The target is the ATP synthase epsilon chain from Actinomycetota.

Target sequence: MSTIKVSLLATDRAVWQGQARIVVLRTLDGELGILAGHVPMLSSLAIGPVFITTESGEKVAAAVHGGFVTVDHNEVTIFAQRCELKDEIDIAKATAALSTQDNPEKLKRNQVRLAVANS

Starting binder sequence: MTVDEVSELLRDRLTPEEFEDFRKLVKIAKKEKLSESAVRGLFKFYGIDDEEIFQLMMKALKQ

Backbone model:
Amino acid sequence: MSTIKVSLLATDRAVWQGQARIVVLRTLDGELGILAGHVPMLSSLAIGPVFITTESGEKVAAAVHGGFVTVDHNEVTIFAQRCELKDEIDIAKATAALSTQDNPEKLKRNQVRLAVANS
Amino acid sequence: MTVDEVSELLRDRLTPEEFEDFRKLVKIAKKEKLSESAVRGLFKFYGIDDEEIFQLMMKALKQ
């Protein structure tokens, strides 16, 4: 029954806010699922997907390109350096970037974009 | 003090890139009316443990 209040923020905008049953994300230490009752934490985020299952059961997916997450008193705040919702991802552009990238970090970002777009 | 004025107190404690990101994030924190715990997490992430400056920021965010 309990939910968490989720704010997914980037430096340029609030990307998504709402009540959720669970948030799954990638910290530098690995994948983490956050549910109501989670202990307070602060962690750095890897380049990776964020998956939110909303209060109604709807799925929200985003590509997050670094940042951090705070958890306290059933409030989850994700501070992303850059973030794209699933429906904001240009699949053709990301696919093309995979075949022309020689920068490992840019390759990772576009791999994550495609993973989110296909989720 | 405004959010920008409080942020300036931290410029010398952050790299230029960190400061730019911090400044943008506190403006979003004001717009979205983030909780004290979220703002404290933001300060902690940037290694800012100055309670006086934190309280100045909380006051500025509520204006």

Every structure and binding effect described here is a computed prediction, and none has been measured.

Is predicted binding impaired by Ser35Asn + Ser37Asn in the binder? Yes, severely, so the starting design remains the parent, the best design so far. Asn35, in a loop, keeps the hydrogen bond to the target's Glu75, and Asn37, in helix 3, adds one to the target's Asp72. However, binder Leu25 and Tyr46 lose the target's Phe68, suggesting that the extra bond cannot offset lost packing.

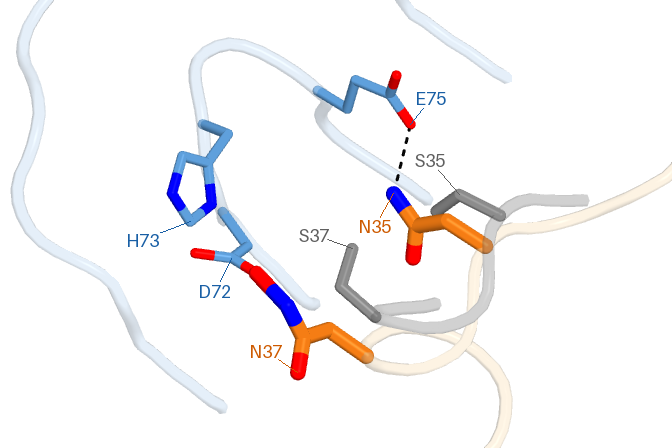
Ser35Asn + Ser37Asn beside target Asp72, His73 and Glu75, with old side chains gray, new ones orange and target residues blue. These views use one predicted model apiece and draw its polar contacts as dashes; the discussion ignores those that don't recur across predictions.

With Glu32Thr + Leu42Phe, would the binder be expected to hold the target more firmly? No, far less firmly. Binder position 32, in helix 2, trades the target's Ala14 for Gln17. Phe42, in helix 3, still meets the target's Phe68 and Phe79, but binder Leu25 loses Phe68, perhaps because the ring is bulkier.

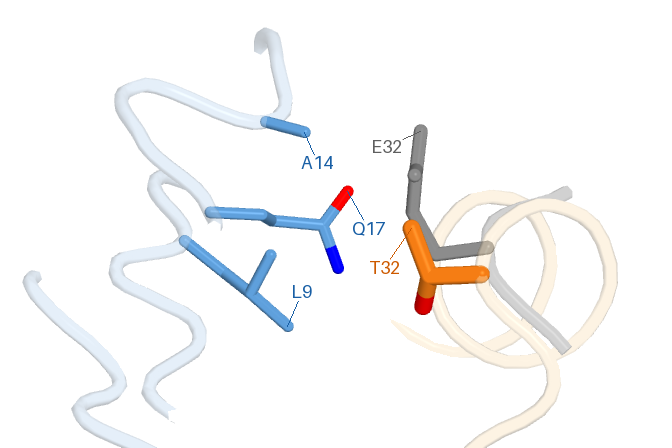
Glu32Thr with target Leu9, Ala14 and Gln17.

Is the predicted binding of Glu32Arg + Leu42Phe stronger or weaker? Much weaker. No reliable complex emerges, so there are no new contacts to inspect. Leu42Phe is shared with the previous variant, which makes it a suspect without isolating it.

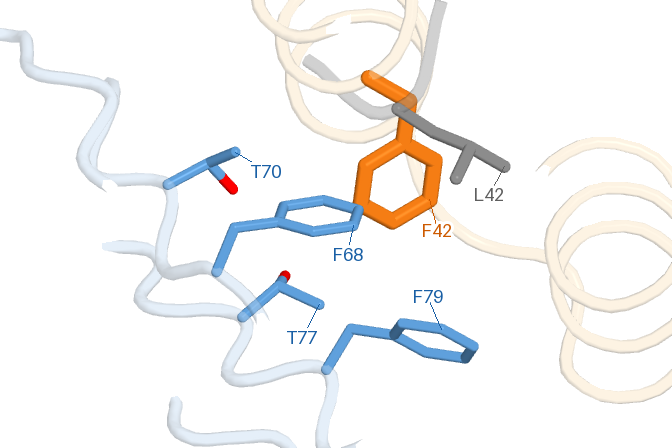
Leu42Phe with target Phe68, Thr70, Thr77 and Phe79.

In which direction does Asp21Leu + Ile28Trp move predicted binding? Sharply downward, with no dependable pose. In the parent's helix 2, Asp21 grazes the target's Thr11 and Gln81, while Ile28 rests on the target's Leu9 and Arg13. Tryptophan may be too large there.

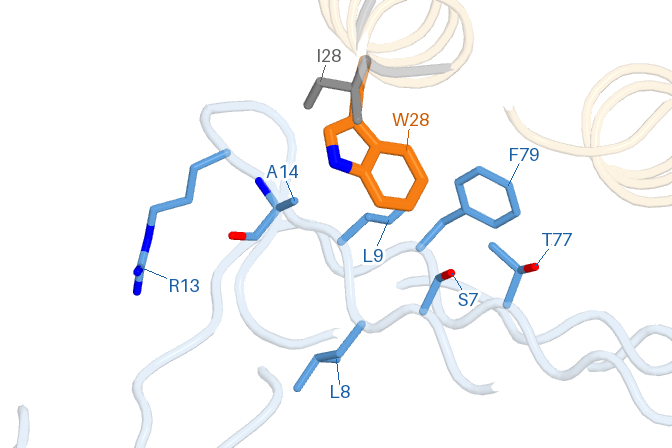
Ile28Trp, laid onto the parent's pose, with target Leu9, Arg13, Ala14 and Phe79.

Imagine the parent with Leu25Met + Lys44Tyr: how would its predicted affinity compare? It is lower. Met25, in helix 2, keeps the target's Thr11 and Phe79 but exchanges Phe68 for Gln81. Tyr44, in helix 3, touches the target's Leu42 as lysine did, yet binder Phe45 loses that residue and binder Tyr46 loses Phe68. Thinner hydrophobic packing may be the cost.

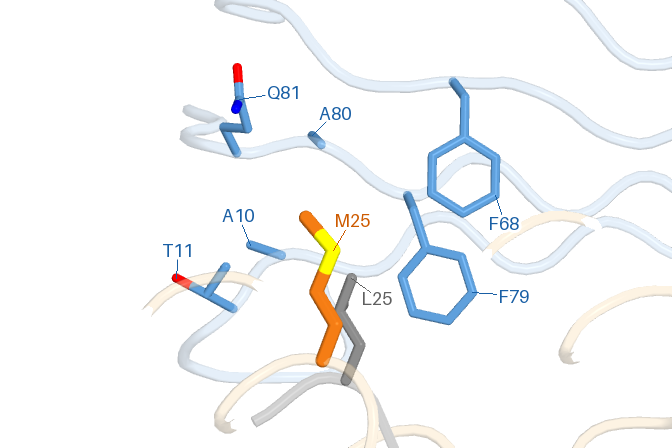
Leu25Met with target Thr11, Phe68, Phe79 and Gln81.

Should Lys24Phe + Phe45Arg be cause for concern? Yes, binding is predicted to worsen greatly, and the binder finds no convincing placement. The parent's Lys24, in helix 2, lies against the target's Thr11, and its Phe45, in helix 3, covers the target's Leu42 and Phe68. Charged arginine plausibly suits that oily patch poorly.

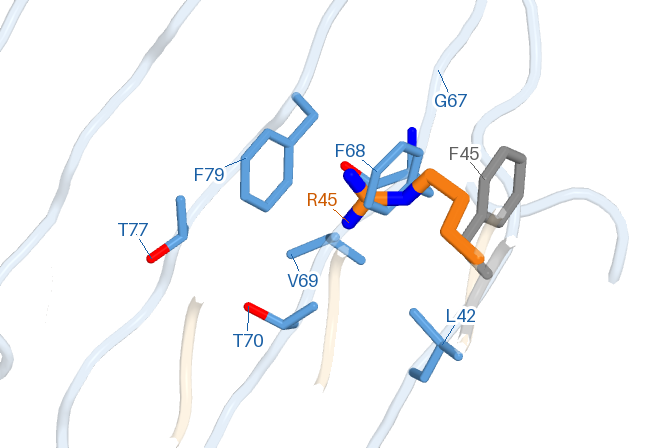
Phe45Arg, laid onto the parent's pose, with target Leu42, Phe68, Thr70 and Phe79.

Is predicted binding impaired by Leu25Asn + Phe45Arg? Yes, severely, and again the pose is uncertain. Both substitutions replace hydrophobic side chains that touched the target's Phe68 with polar ones, so either could be responsible.

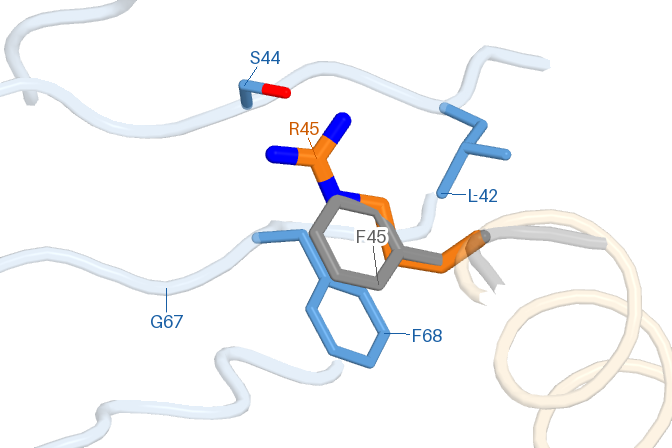
Phe45Arg, superimposed on the parent's pose, with target Leu42, Ser44, Gly67 and Phe68.

With Asp4Glu + Ser37Pro, would the binder be expected to hold on more firmly? No, less firmly. Position 4, in helix 1, has no lasting target contact either way, and Pro37 meets the target's Asp72 as serine did. Binder Phe45 loses the target's Leu42, possibly because rigid proline shifts helix 3.

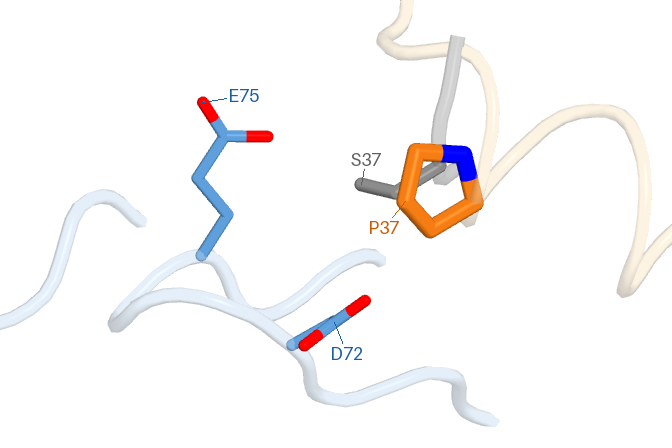
Ser37Pro with target Asp72 and Glu75.

Is the predicted binding of Lys24Gly + Leu25His stronger or weaker? Stronger, and this variant becomes the parent. Gly24 only brushes the target's Thr11. His25 gives up the target's Phe68 but keeps Thr11 and Phe79, and hydrogen bonds to the backbone of Ala80. Binder Asp21 gains a hydrogen bond to the target's Gln81, and binder Ile28 reaches the target's Asp12. A ring that both packs and bonds may suit this partly polar edge, though glycine may share the credit.

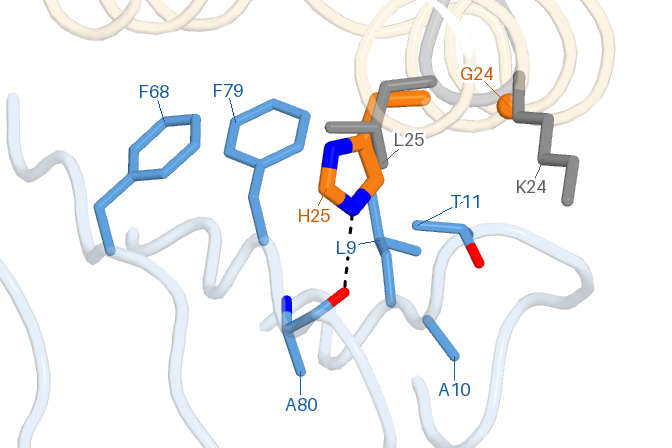
Lys24Gly + Leu25His with target Thr11, Phe68, Phe79 and Ala80.

In which direction does Glu32Gln + Phe45Ile move predicted binding? Downward. This parent's Glu32 touches the target's Ala14 and Gln17, whereas Gln32 keeps only Ala14. Ile45 adds the target's Thr70 and Phe79, but binder Leu42, Lys44 and Tyr46 all lose packing, so its wider reach seems to come at its neighbors' expense.

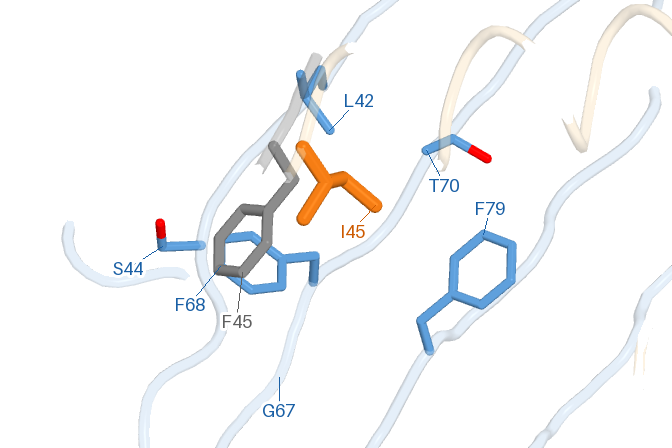
Phe45Ile with target Leu42, Phe68, Thr70 and Phe79.

Imagine the parent with Glu32Asn + Leu42Thr: how would its predicted affinity compare? It is far lower. Asn32 only skims the target's Leu9, Ala14 and Gln17, and Thr42 retains the target's Phe68 but loses Phe79. Both side chains may be too short.

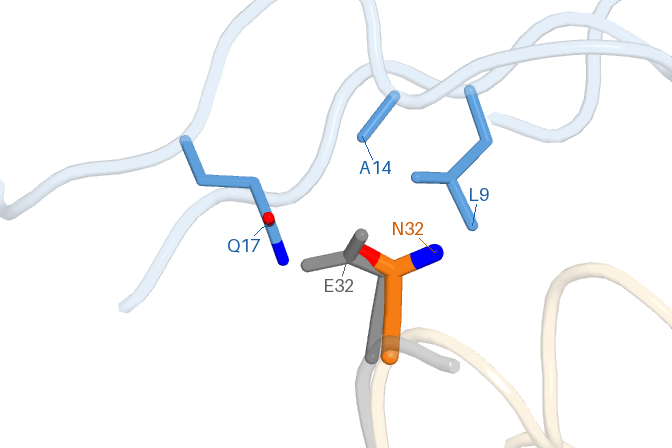
Glu32Asn with target Leu9, Ala14 and Gln17.

Should Glu32Arg + Phe45Met be cause for concern? Yes, binding is predicted to worsen greatly. Arg32 keeps its packing and adds a hydrogen bond to the target's Gln17, while Met45 keeps the target's Leu42 and Phe68 and adds Ser44. These contacts do not explain the drop, although losing the flat aromatic ring may matter.

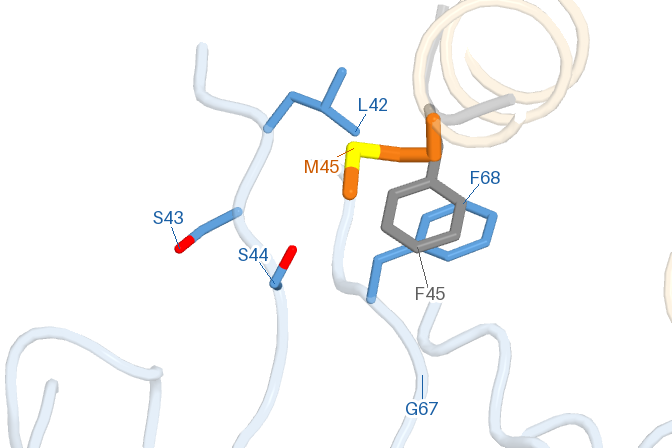
Phe45Met with target Leu42, Ser44 and Phe68.

Is predicted binding impaired by Glu32Tyr + Leu42Phe? Yes, severely, leaving no trustworthy pose. Bulky rings replace the side chains facing the target's Ala14 and Gln17 and its Phe68 and Phe79, and crowding at either site is plausible.

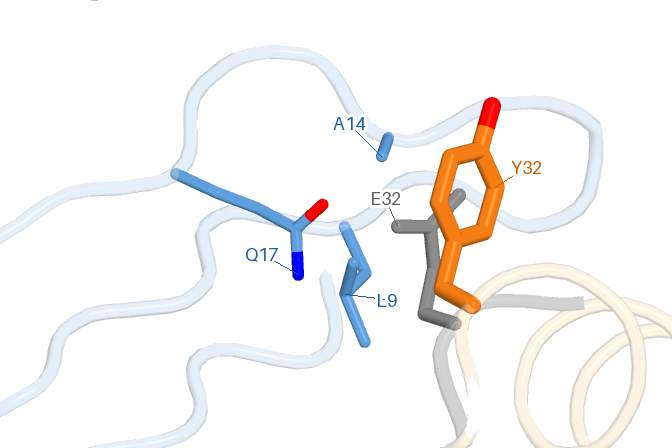
Glu32Tyr with target Leu9, Ala14 and Gln17.

With Ala38Leu + Lys44Ile, would the binder be expected to hold on more firmly? No, less firmly. Position 38, in helix 3, moves from the target's Thr77 to Phe79, and Ile44 lets go of the target's Leu42. Binder Ser35 and Ser37 lose this parent's hydrogen bonds to the target's Glu75 and Asp72, as though the larger leucine props the surfaces apart.

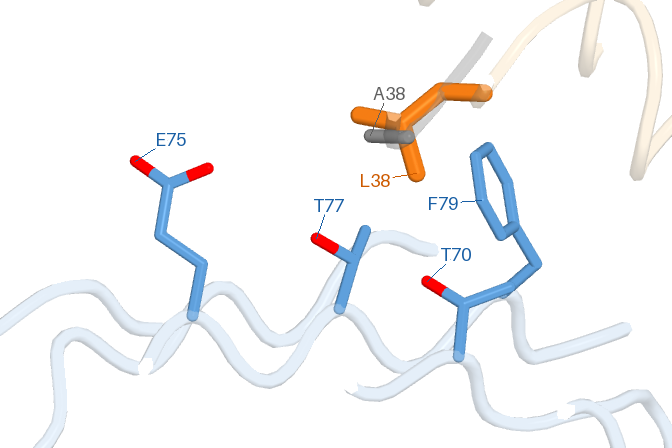
Ala38Leu with target Thr70, Glu75, Thr77 and Phe79.

Is the predicted binding of Lys27Arg + Leu34Ile stronger or weaker? Stronger, so both substitutions carry forward. Position 27, in helix 2, makes no persistent target contact before or after. Ile34, in the loop, keeps the target's Leu9 but releases Phe79, which binder Ala38 now touches, and binder Tyr46 loses the target's Phe68. The contacts offer no clear reason for the gain.

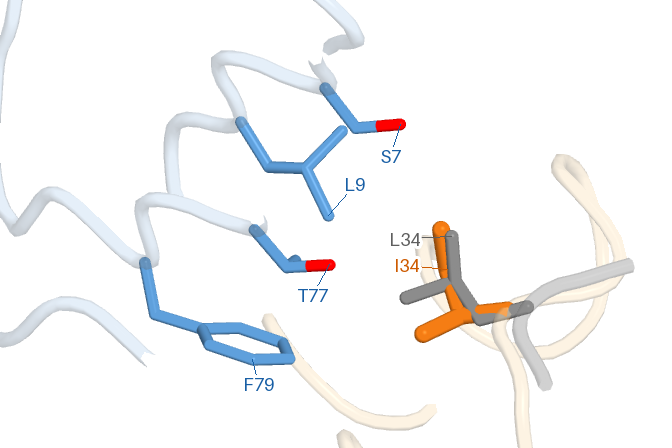
Leu34Ile with target Ser7, Leu9, Thr77 and Phe79.

In which direction does Glu32His + Leu42Ile move predicted binding? Sharply downward. His32 keeps the target's Ala14 and replaces packing on Gln17 with a hydrogen bond. Ile42 still meets the target's Phe68 and Phe79. Binder Ser37 loses its bond to the target's Asp72, but that seems too little to explain so large a fall.

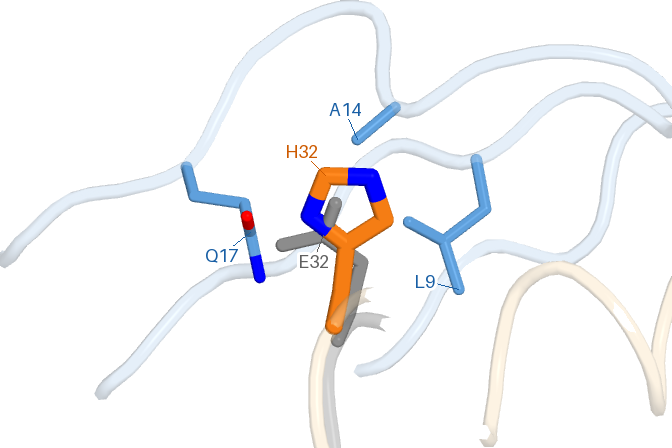
Glu32His with target Leu9, Ala14 and Gln17.

Imagine the parent with His25Asp + Phe45Tyr: how would its predicted affinity compare? It is far lower, with no credible complex. Aspartate removes the ring that lay on the target's Thr11 and Phe79 and bonded to Ala80, while tyrosine brings a hydroxyl near the target's Phe68. Either could be unfavorable.

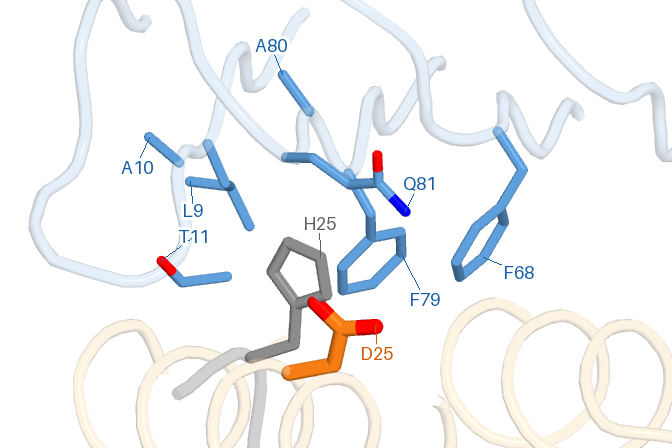
His25Asp with target Thr11, Phe79, Ala80 and Gln81.

Should Glu32Val + Leu42Glu be cause for concern? No, predicted binding is about the same, and the parent stays. Val32 keeps only the target's Gln17, but binder Ile28, Ile34 and Phe45 pick up the target's Ala14, Phe79 and Ser44, respectively. Despite its charge, Glu42 lies against the target's Phe68 and Phe79, perhaps using its methylene groups. The substitutions may also offset each other.

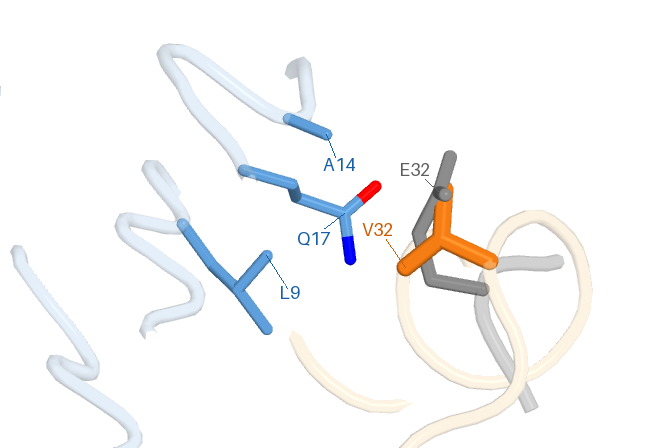
Glu32Val with target Leu9, Ala14 and Gln17.

Is predicted binding impaired by Val26Ala + Ile28Val? Not at all; it is enhanced, and both substitutions are kept. Position 26, in helix 2, has no stable target contact in either form, and Val28 retains the target's Leu9, Asp12 and Arg13. Binder Tyr46 regains the target's Phe68, while binder His25 loses its backbone bond and binder Glu32 and Ser37 lose some packing. Smaller side chains may let the helix settle better, though the contacts leave this open.

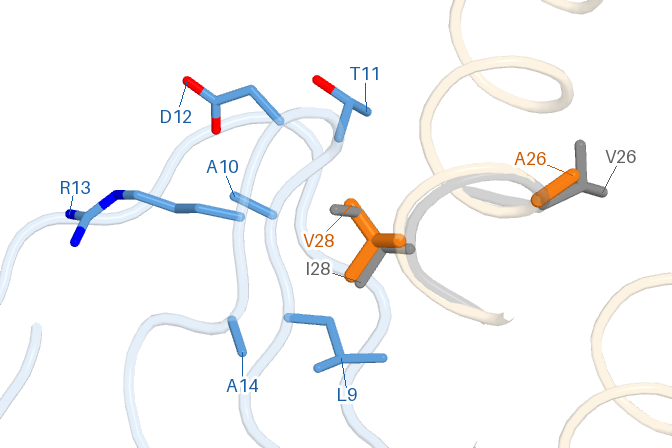
Val26Ala + Ile28Val with target Leu9, Thr11, Asp12 and Arg13.

That variant is the best overall. It carries Lys24Gly + Leu25His + Val26Ala + Lys27Arg + Ile28Val + Leu34Ile, has a confidently modelled interface, and is predicted to bind far better than the starting design.

Final binder sequence: MTVDEVSELLRDRLTPEEFEDFRGHARVAKKEKISESAVRGLFKFYGIDDEEIFQLMMKALKQ

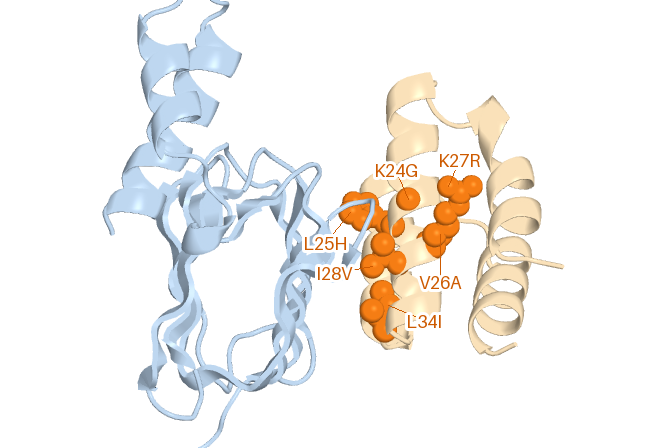
The whole final complex, with the target pale blue, the binder pale orange and side chains that differ from the start as orange spheres.

Because substitutions came in pairs, the lessons for single positions are inferences. The predictions favor covering the target's hydrophobic strand residues Leu42, Phe68 and Phe79 with binder Leu42, Phe45 and Tyr46, flanked by Lys44. Every variant replacing Phe45 fares worse. At binder position 42, variants with phenylalanine, isoleucine or threonine fall far behind, while the one with glutamate holds level, so shape may matter more than hydrophobicity.

Around the target's Leu9 to Arg13, the predictions favor compact aliphatic side chains at binder positions 28 and 34, and histidine at 25, paired with glycine at 24. That ring's packing on the target's Thr11 and Phe79 persists in the best design, whereas its backbone bond does not. Binder Asp21, Ser35 and Ser37 supply hydrogen bonds to the target's Gln81, Glu75 and Asp72, with small Ala38 against the target's Thr77, and no variant replacing binder Glu32 improves on its parent.

The predictions argue against extra bulk at binder positions 28 and 38, asparagine or aspartate at 25, arginine at 45, and new hydrogen bonds gained at the cost of existing packing.